# Side-chain swaps in an antibody Fv against a bacterial DsrE/DsrF-like domain-containing protein

Target, the DsrE/DsrF-like protein: MNKLFVLWKTDNLIDIEQMVIPYIHHSKKMGWWDEIEVMIWGASQKVVANNFSIKVDIEAMKHDGIKFNACKSCSDNLCVSNELSALGVDVVYTGEILTDRLQSDEYKVITF

Starting Fv, numbered sequentially along each chain: VH: EVKLQESGGGLVQPGGSLKLSCATSGFTFGWYEMYWVRQTPEKRLEWVAYISPPGKKTYYPDTVKGRFTISRDNAKNTLYLQMSRLKSEDTAMYYCAREFFPRTLDYWGQGTTVTVSS VL: DIVLTQSPSSLSASLGDTITITCHASQNVRFFFSWYQQKPGNIPKLLIYKARMLHTGVPSRFSGSGSGTGFTLTISSLQPEDIATYYCQQSNSVPATFGGGTKLEIK

A model of the two together, with the target as the first chain:
């Protein structure tokens, strides 16, 4: 089983629209990964909370079986926890999750 | 430039069969979900087939399921629609189209006409 | 299947007018909603996706709004080239479905 874990931190709209979202979504649709998990942590949380087009992209990716979580400590500090939760993103404490994925033999981990 | 060109339409009797082709160029065909969409004489638009980029997943509405088969040859950049047990209500202009955003179509071919008539 | 009910079925307007076309979905389709333009004798062209995002090359006098079950296409400063049939489409659920079309004429 091929599993991808993505730490998504970038807030650069060009990178998000031209690389981050296209790769995550396309690689899932091609069947290159059986599972994709995306963790929204850092500056990306503000972009996701405030950009309509990216919110709809996330809804489309969730429909195709991509899982999303977000760092709660970060989202509380940035005051975007409600917006992320409204998208159906799991707003949780993420440090142990990230550490587990990095130490796991089951996941390939990439940071965007 | 993106080009899609359908062929293989024509006049066929009820119960007959026909195979449509869509030749594509100007994009990496194997990376895109592809569709067949038809426009009836009443100008209604109906999707009739979907195929995933590798060709492993297909979907059909109930109106054509079991009678139509979508396929693709990524080495030849060509999409196909095999139609069987044709009915008069299958009379339409048939378009191939490329997905832009899930189930949303940005490039359409010029279409090929299928007429099912005695 | 999600049924789209498009109104009006036809519309006649003057150059320079602002017009609206509405579309109602039988179920919640969120923002997975699109508008197509089909000029006489031509193929359909994508105008708007994600309910309100303009596709590349579409003039800014076109705009889309709505979410869930109610959607609107607005064309401002109507031009002669806007003579077309306009179709709404939901893309939330399979099968994707289209509205019945609105024929726009310029008087």
């Amino acid at each position: 089983m091929n599993k991808l874990f993505v730490l998504w931190k970038t807030d650069n709209l060009i990178d998000i629209e031209q690389m981050v979202i296209p790769y995550i979504h396309h690689s899932k649709k091609m069947g290159w990964w059986d599972e994709i998990e995306v963790m929204i942590w850092g500056a990306s949380q503000k972009v996701v909370a405030n950009n309509f087009s990216i919110k709809v992209d996330i809804e489309a990716m969730k429909h195709d079986g991509i899982k999303f979580n977000a760092c709660k400590s970060c989202s509380d500090n940035l005051c975007v926890s409600n917006e992320l939760s409204a998208l159906g993103v799991d707003v949780v404490y993420t440090g142990e999750i990230l550490t587990d994925r990095l130490q796991s033999d089951e996941y390939k981990v990439i940071t965007f | 430039e993106v080009k899609l060109q359908e062929s293989g339409g024509g006049l066929v009797q009820p119960g007959g069969s026909l195979k449509l082709s869509c030749a594509t160029s100007g994009f990496t065909f194997g990376w895109y979900e592809m569709y067949w969409v038809r426009q009836t004489p009443e100008k209604r638009l109906e999707w009739v087939a979907y195929i995933s980029p590798p060709g492993k997943k297909t979907y059909y509405p109930d109106t054509v399921k079991g009678r139509f088969t979508i396929s693709r040859d990524n080495a030849k950049n060509t999409l196909y629609l095999q139609m069987s047990r044709l009915k008069s209500e299958d009379t339409a202009m048939y378009y191939c189209a490329r997905e832009f955003f899930p189930r949303t179509l940005d490039y359409w071919g010029q279409g090929t006409t299928v007429t099912v008539s005695s | 299947d999600i049924v789209l009910t498009q109104s009006p079925s036809s519309l006649s307007a003057s150059l320079g007018d602002t017009i609206t076309i509405t579309c109602h979905a039988s179920q919640n389709v969120r923002f997975f909603f699109s508008w197509y333009q089909q000029k006489p004798g031509n193929i359909p062209k994508l105008l708007i996706y994600k309910a309100r995002m303009l596709h590349t090359g579409v003039p800014s006098r076109f705009s889309g709004s709505g979410s869930g079950t109610g959607f609107t296409l607005t064309i401002s400063s109507l031009q002669p080239e806007d003579i077309a049939t306009y179709y709404c489409q939901q893309s939330n659920s399979v099968p994707a479905t289209f509205g019945g079309g609105t024929k726009l004429e310029i008087k």

All structures and binding effects described here came from computation rather than experiment.

## Heavy-chain Gly30Pro + Phe101Ser

The first mutant, Gly30Pro in CDR-H1 with Phe101Ser in CDR-H3, was predicted to be severely damaging relative to the starting design. Phe101 had packed against target Val56 and Ala60, whereas Gly30 only grazed target Met30. The mutant could not be placed reliably on the target. Serine probably covered too little of the nonpolar patch, although proline may also have strained CDR-H1.

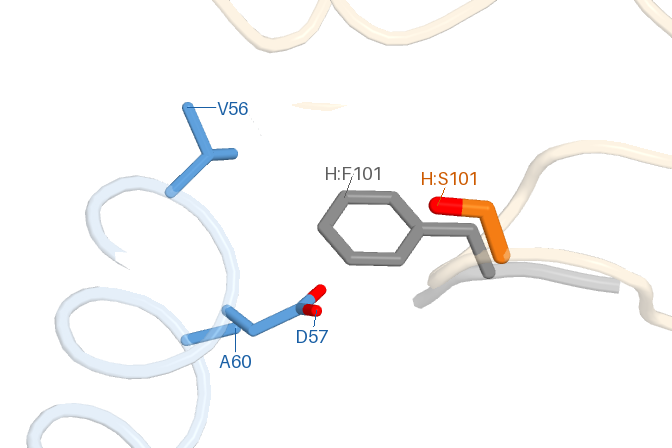
Heavy-chain Phe101Ser beside target Val56, Asp57 and Ala60, with the old side chain gray, the new one orange and target residues blue. Each close-up shows one of several predicted models, with close polar atoms joined by dashes; only those that persist from model to model count as bonds in the text.

## Light-chain Phe32Tyr + Arg52Lys

Predicted binding was much weaker with Phe32Tyr in CDR-L1 and Arg52Lys in CDR-L2. Phe32 had lain against target Val56, Glu59 and Ala60, and Arg52 against target Phe52. Both swaps were conservative, yet no dependable binding mode emerged. The added hydroxyl may have been hard to accommodate, or lysine may have replaced arginine's flat guanidinium group poorly.

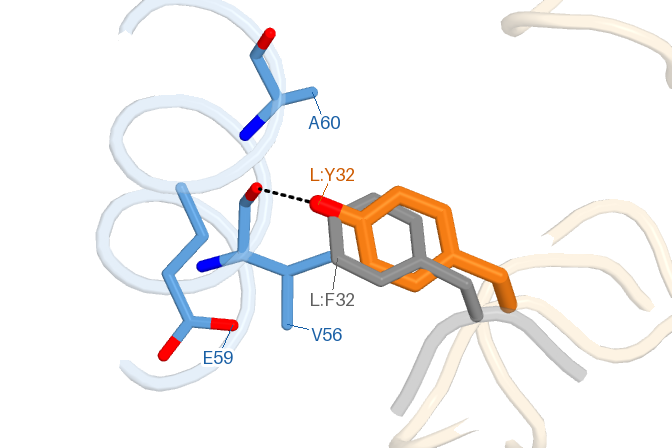
Light-chain Phe32Tyr near target Val56, Glu59 and Ala60.

## Heavy-chain Pro54Leu + light-chain Phe32Gln

Combining Pro54Leu in CDR-H2 with Phe32Gln was predicted to be highly deleterious, and the mutant's position on the target was uncertain. Pro54 had packed on target Met30; leucine kept the nonpolar character but gave up proline's backbone constraint. Glutamine put a flexible, polar group where a ring had covered target Val56 and Ala60. Either change could have been responsible.

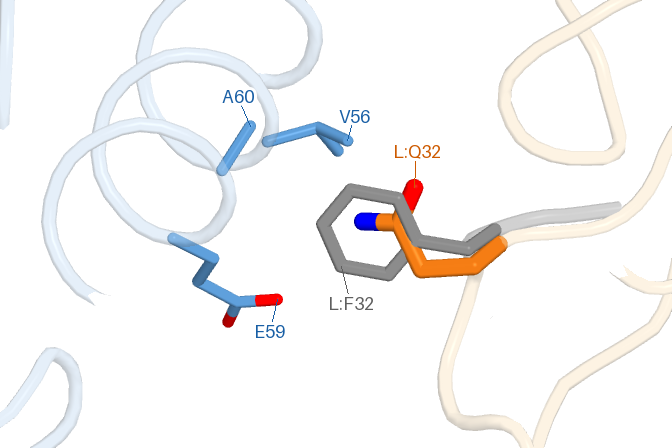
Light-chain Phe32Gln, laid onto the earlier design's pose, with target Val56, Glu59 and Ala60.

## Light-chain Arg30Gly + Phe32Gly

Two CDR-L1 swaps, Arg30Gly and Phe32Gly, made predicted binding far weaker and left no convincing model of the complex. Arg30 had merely brushed target Glu59, so the well-packed Phe32 seemed the greater loss. Two glycines could also have loosened the loop.

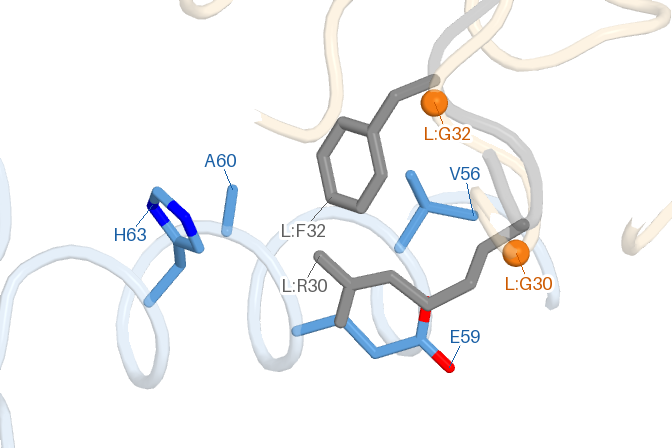
Light-chain Arg30Gly + Phe32Gly with target Val56, Glu59, Ala60 and His63.

## Heavy-chain Phe101Tyr + light-chain Arg30Tyr

The mutant carrying Phe101Tyr and Arg30Tyr was predicted to be very damaging. Heavy-chain Tyr101 formed hydrogen bonds to target Asp57 and the backbone of Val56, in place of phenylalanine's packing on Val56 and Ala60. Light-chain Tyr30 lost arginine's marginal contact with target Glu59 and found no lasting partner. A polar group must shed water to enter an interface, so the new hydrogen bonds may not have repaid the lost packing.

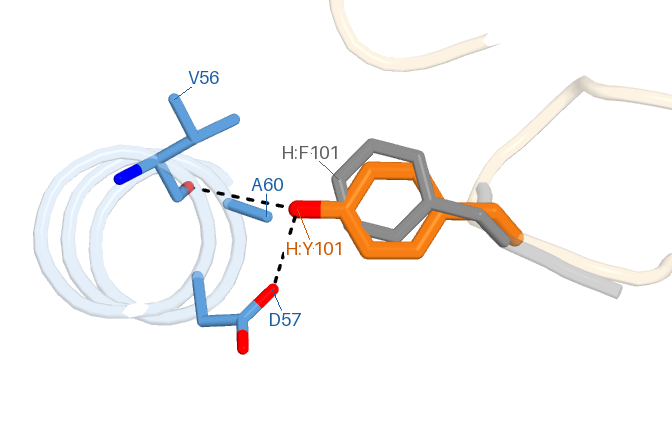
Heavy-chain Phe101Tyr with target Val56, Asp57 and Ala60.

## Heavy-chain Glu33Asp + Arg103Tyr

Glu33Asp in CDR-H1 together with Arg103Tyr in CDR-H3 was predicted to be advantageous, and this mutant became the current lead. Asp33 retained both the packing and the salt bridge that glutamate had made with target Lys29. Arg103 had hardly reached target His63, and Tyr103 made no persistent target contact. These contacts did not explain the gain, though the shorter acid might have formed its bridge at less cost in flexibility.

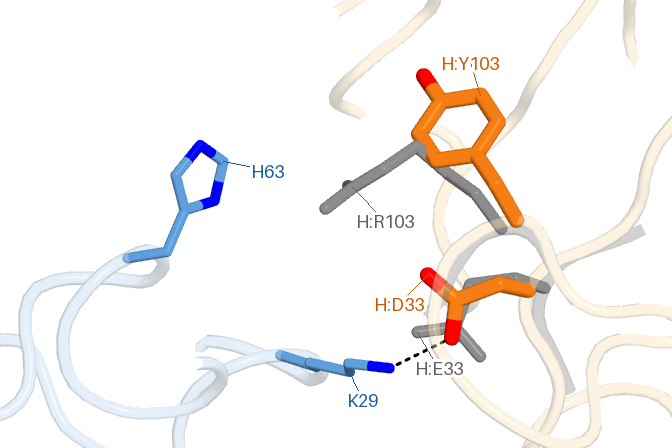
Heavy-chain Glu33Asp + Arg103Tyr with target Lys29 and His63.

## Heavy-chain Trp31Thr + light-chain Met53Val

Against the current lead, Trp31Thr in CDR-H1 with Met53Val in CDR-L2 was predicted to be strongly deleterious. Trp31 had packed on target His26 and Trp32 and made a backbone hydrogen bond to His26, while Met53 had rested on target Phe52 and Ser53. With two shorter, beta-branched residues, the binding mode was unresolved. Valine may have lacked methionine's reach, but the effects of the two swaps could not be separated.

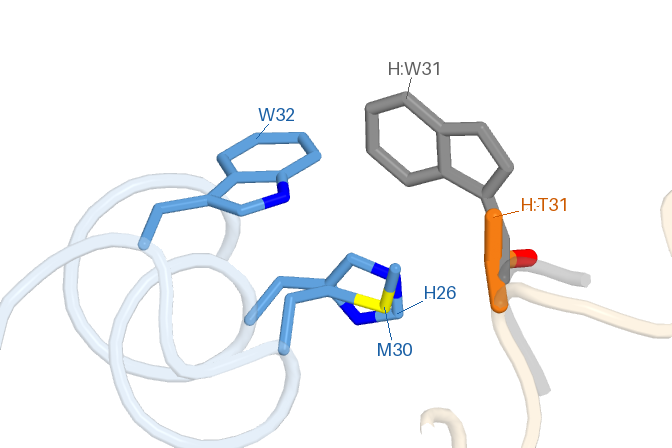
Heavy-chain Trp31Thr with target His26, Met30 and Trp32.

## Heavy-chain Phe101Lys + light-chain Phe32Leu

With Phe101Lys and Phe32Leu, predicted binding was far weaker, and no trustworthy pose was obtained. The two rings had shared target Val56 and Ala60. Lysine brought a charge to that nonpolar surface, and leucine, although hydrophobic, lacked phenylalanine's broad, flat face. Losing both rings plausibly dismantled the center of the interface.

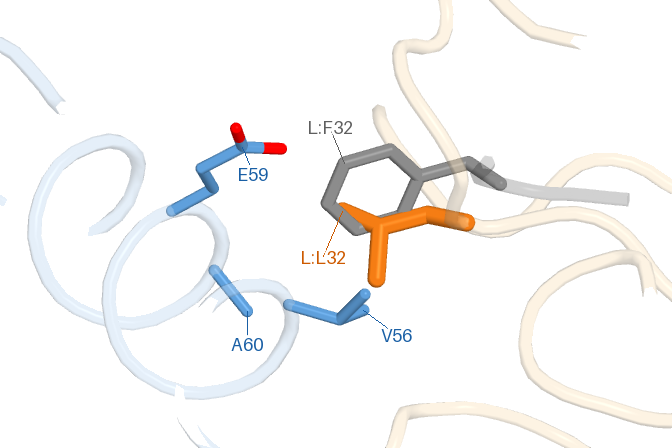
Light-chain Phe32Leu with target Val56, Glu59 and Ala60.

## Heavy-chain Phe101Tyr + light-chain Phe31Tyr

Pairing Phe101Tyr with Phe31Tyr in CDR-L1 was predicted to be deleterious. Light-chain Tyr31 packed on target Phe52 and Val56 just as phenylalanine had. Heavy-chain Tyr101 again traded packing on target Val56 and Ala60 for hydrogen bonds to Asp57 and the Val56 backbone. The same exchange in two unfavorable mutants suggested that this site preferred a wholly nonpolar ring.

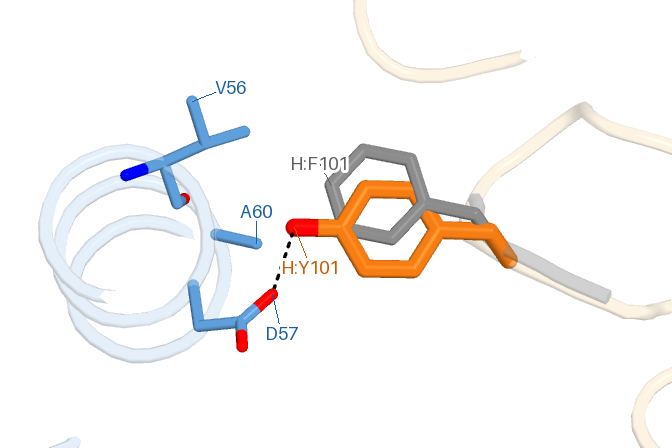
Heavy-chain Phe101Tyr alongside target Val56, Asp57 and Ala60.

## Heavy-chain Pro102His + light-chain Arg30Gly

Pro102His in CDR-H3 combined with Arg30Gly was predicted to be beneficial, and both swaps passed into the current lead. Pro102 had only skimmed target Ala60, whereas His102 packed on Ala60 and His63. Light-chain Phe32 also gained contact with His63. Gly30 made no steady contact, forfeiting a salt bridge that Arg30 had formed with target Glu59 in the previous lead.

The broader packing apparently outweighed that ion pair. The result also pointed to Phe32Gly as the likelier problem in the earlier double-glycine mutant.

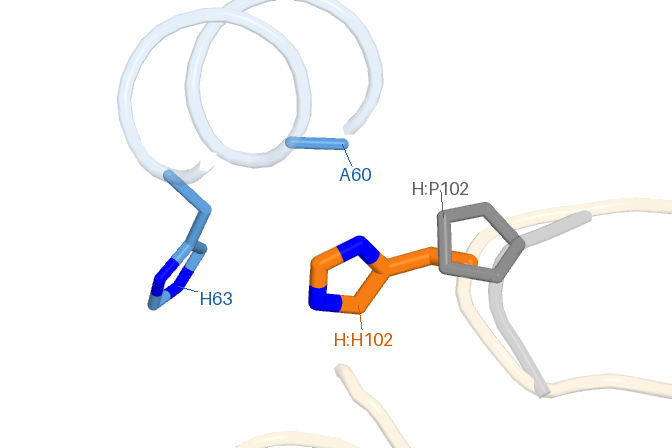
Heavy-chain Pro102His with target Ala60 and His63.

## Heavy-chain Trp31Asp + light-chain Ala96Gly

Trp31Asp with Ala96Gly in CDR-L3 was predicted to be neutral, so neither swap was retained. In the current lead, Trp31 made only glancing contact with target His26 and Met30; Asp31 packed on His26. Neither alanine nor glycine at light-chain position 96 engaged the target consistently. Light-chain Asn92 gained a backbone hydrogen bond to target His63, without any net predicted benefit.

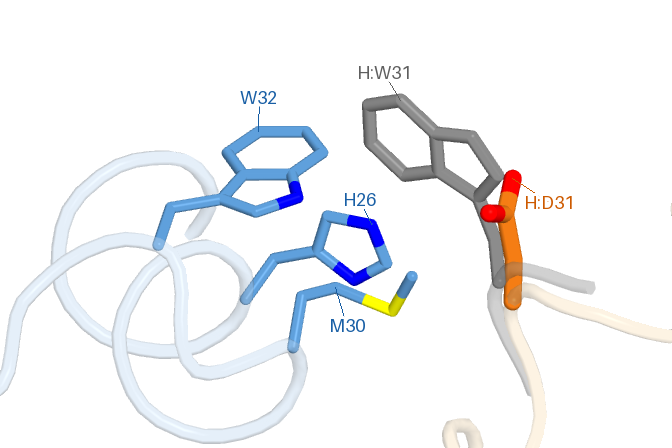
Heavy-chain Trp31Asp with target His26, Met30 and Trp32.

## Heavy-chain Trp31Asp + light-chain Phe31His

The combination of Trp31Asp and Phe31His was predicted to be tolerated, with too little change to displace the current lead. Heavy-chain Asp31 again packed on target His26, and light-chain His31 preserved phenylalanine's contacts with target Phe52 and Val56. In this background the tryptophan appeared dispensable, and a smaller, more polar ring seemed adequate at light-chain position 31.

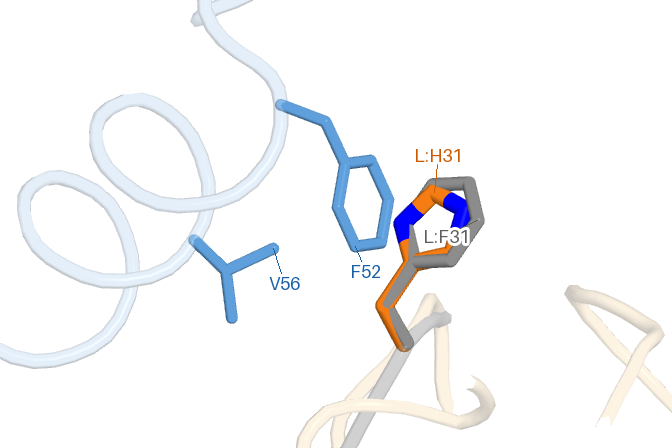
Light-chain Phe31His with target Phe52 and Val56.

## Heavy-chain Glu99Asp + light-chain Phe31Ser

Predicted binding was essentially unchanged by Glu99Asp in CDR-H3 with Phe31Ser, and the current lead stood. Asp99 kept glutamate's salt bridge to target Lys29, suggesting that charge mattered more than length. Light-chain Ser31 still touched target Phe52 but no longer packed on Val56, while heavy-chain Trp31 gained packing on target Met30. Light-chain position 31 thus seemed not to require a ring.

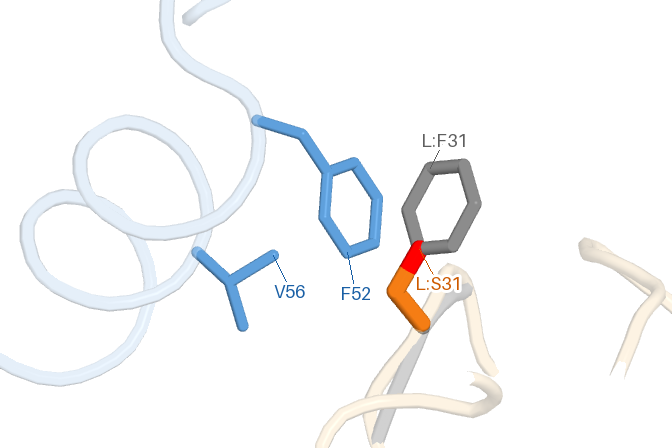
Light-chain Phe31Ser with target Phe52 and Val56.

## Heavy-chain Asp33Glu + His102Pro

Restoring two starting residues through Asp33Glu and His102Pro was predicted to be damaging. Glu33 packed on target Lys29 and formed the salt bridge, as aspartate had. Pro102, however, only grazed target Lys29 and Ala60, losing histidine's packing on Ala60 and His63. That loss was the more visible explanation, although a contribution from the longer acid remained possible.

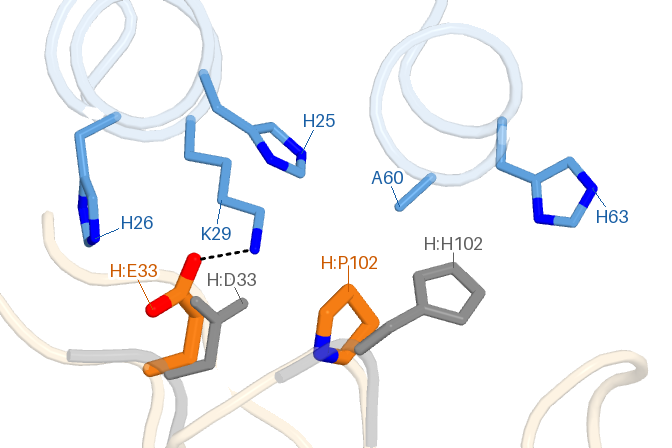
Heavy-chain Asp33Glu + His102Pro with target His25, His26, Lys29, Ala60 and His63.

## Heavy-chain Glu99Arg + light-chain Asn92Ala

Glu99Arg with Asn92Ala in CDR-L3 was predicted to be severely deleterious. Arg99 placed a positive charge close to target Lys29, where glutamate had formed a salt bridge. Ala92 lost only asparagine's faint contact with target His63. Turning attraction into repulsion was probably the main cost.

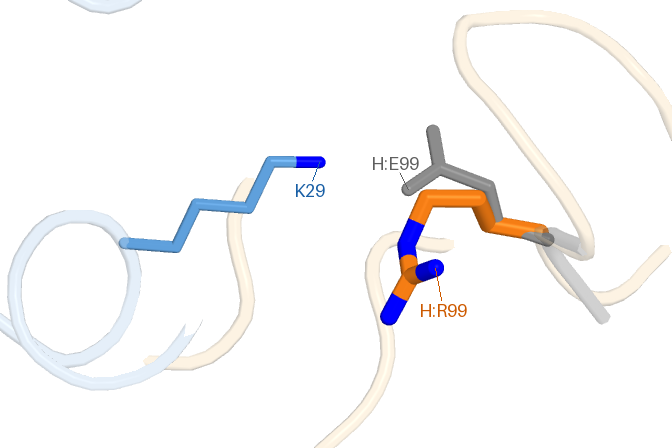
Heavy-chain Glu99Arg near target Lys29.

## The final design and the target's preferences

The best design overall carried heavy-chain Glu33Asp + Pro102His + Arg103Tyr and light-chain Arg30Gly. Its interface was modelled with confidence, and its predicted binding was far stronger than that of the starting Fv.

Final Fv: VH: EVKLQESGGGLVQPGGSLKLSCATSGFTFGWYDMYWVRQTPEKRLEWVAYISPPGKKTYYPDTVKGRFTISRDNAKNTLYLQMSRLKSEDTAMYYCAREFFHYTLDYWGQGTTVTVSS VL: DIVLTQSPSSLSASLGDTITITCHASQNVGFFFSWYQQKPGNIPKLLIYKARMLHTGVPSRFSGSGSGTGFTLTISSLQPEDIATYYCQQSNSVPATFGGGTKLEIK

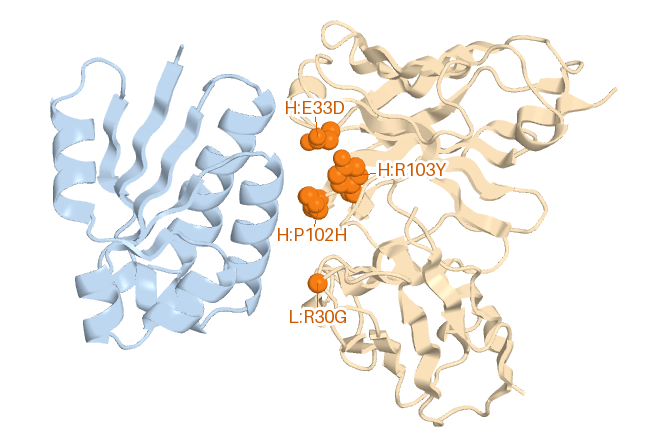
The final complex, with the target pale blue, the binder pale orange and side chains that differ from the start shown as orange spheres.

The predictions favored a binder that covered the helical surface around target Val56 and Ala60 with two phenylalanines, heavy-chain Phe101 and light-chain Phe32. Every mutant that altered either fared worse, although each also carried a second swap. Histidine at heavy-chain position 102 extended the packing to target His63. Target Lys29 was best met by acids, aspartate at heavy-chain position 33 and either glutamate or aspartate at 99.

Around this center, heavy-chain Pro53 and Pro54 packed on target Met30, and light-chain Arg52 and Met53 on target Phe52. Light-chain Lys50 hydrogen-bonded to target Ser53 and formed a salt bridge with Asp57. These residues were either untested or changed only in unfavorable pairs, so keeping them was the cautious choice. There was more freedom at position 31, where the heavy chain accepted aspartate and the light chain histidine or serine, and the light-chain salt bridge to target Glu59 appeared expendable.

The predictions argued against placing a positive charge beside target Lys29, shrinking either central ring, or exchanging its nonpolar packing for hydrogen bonds.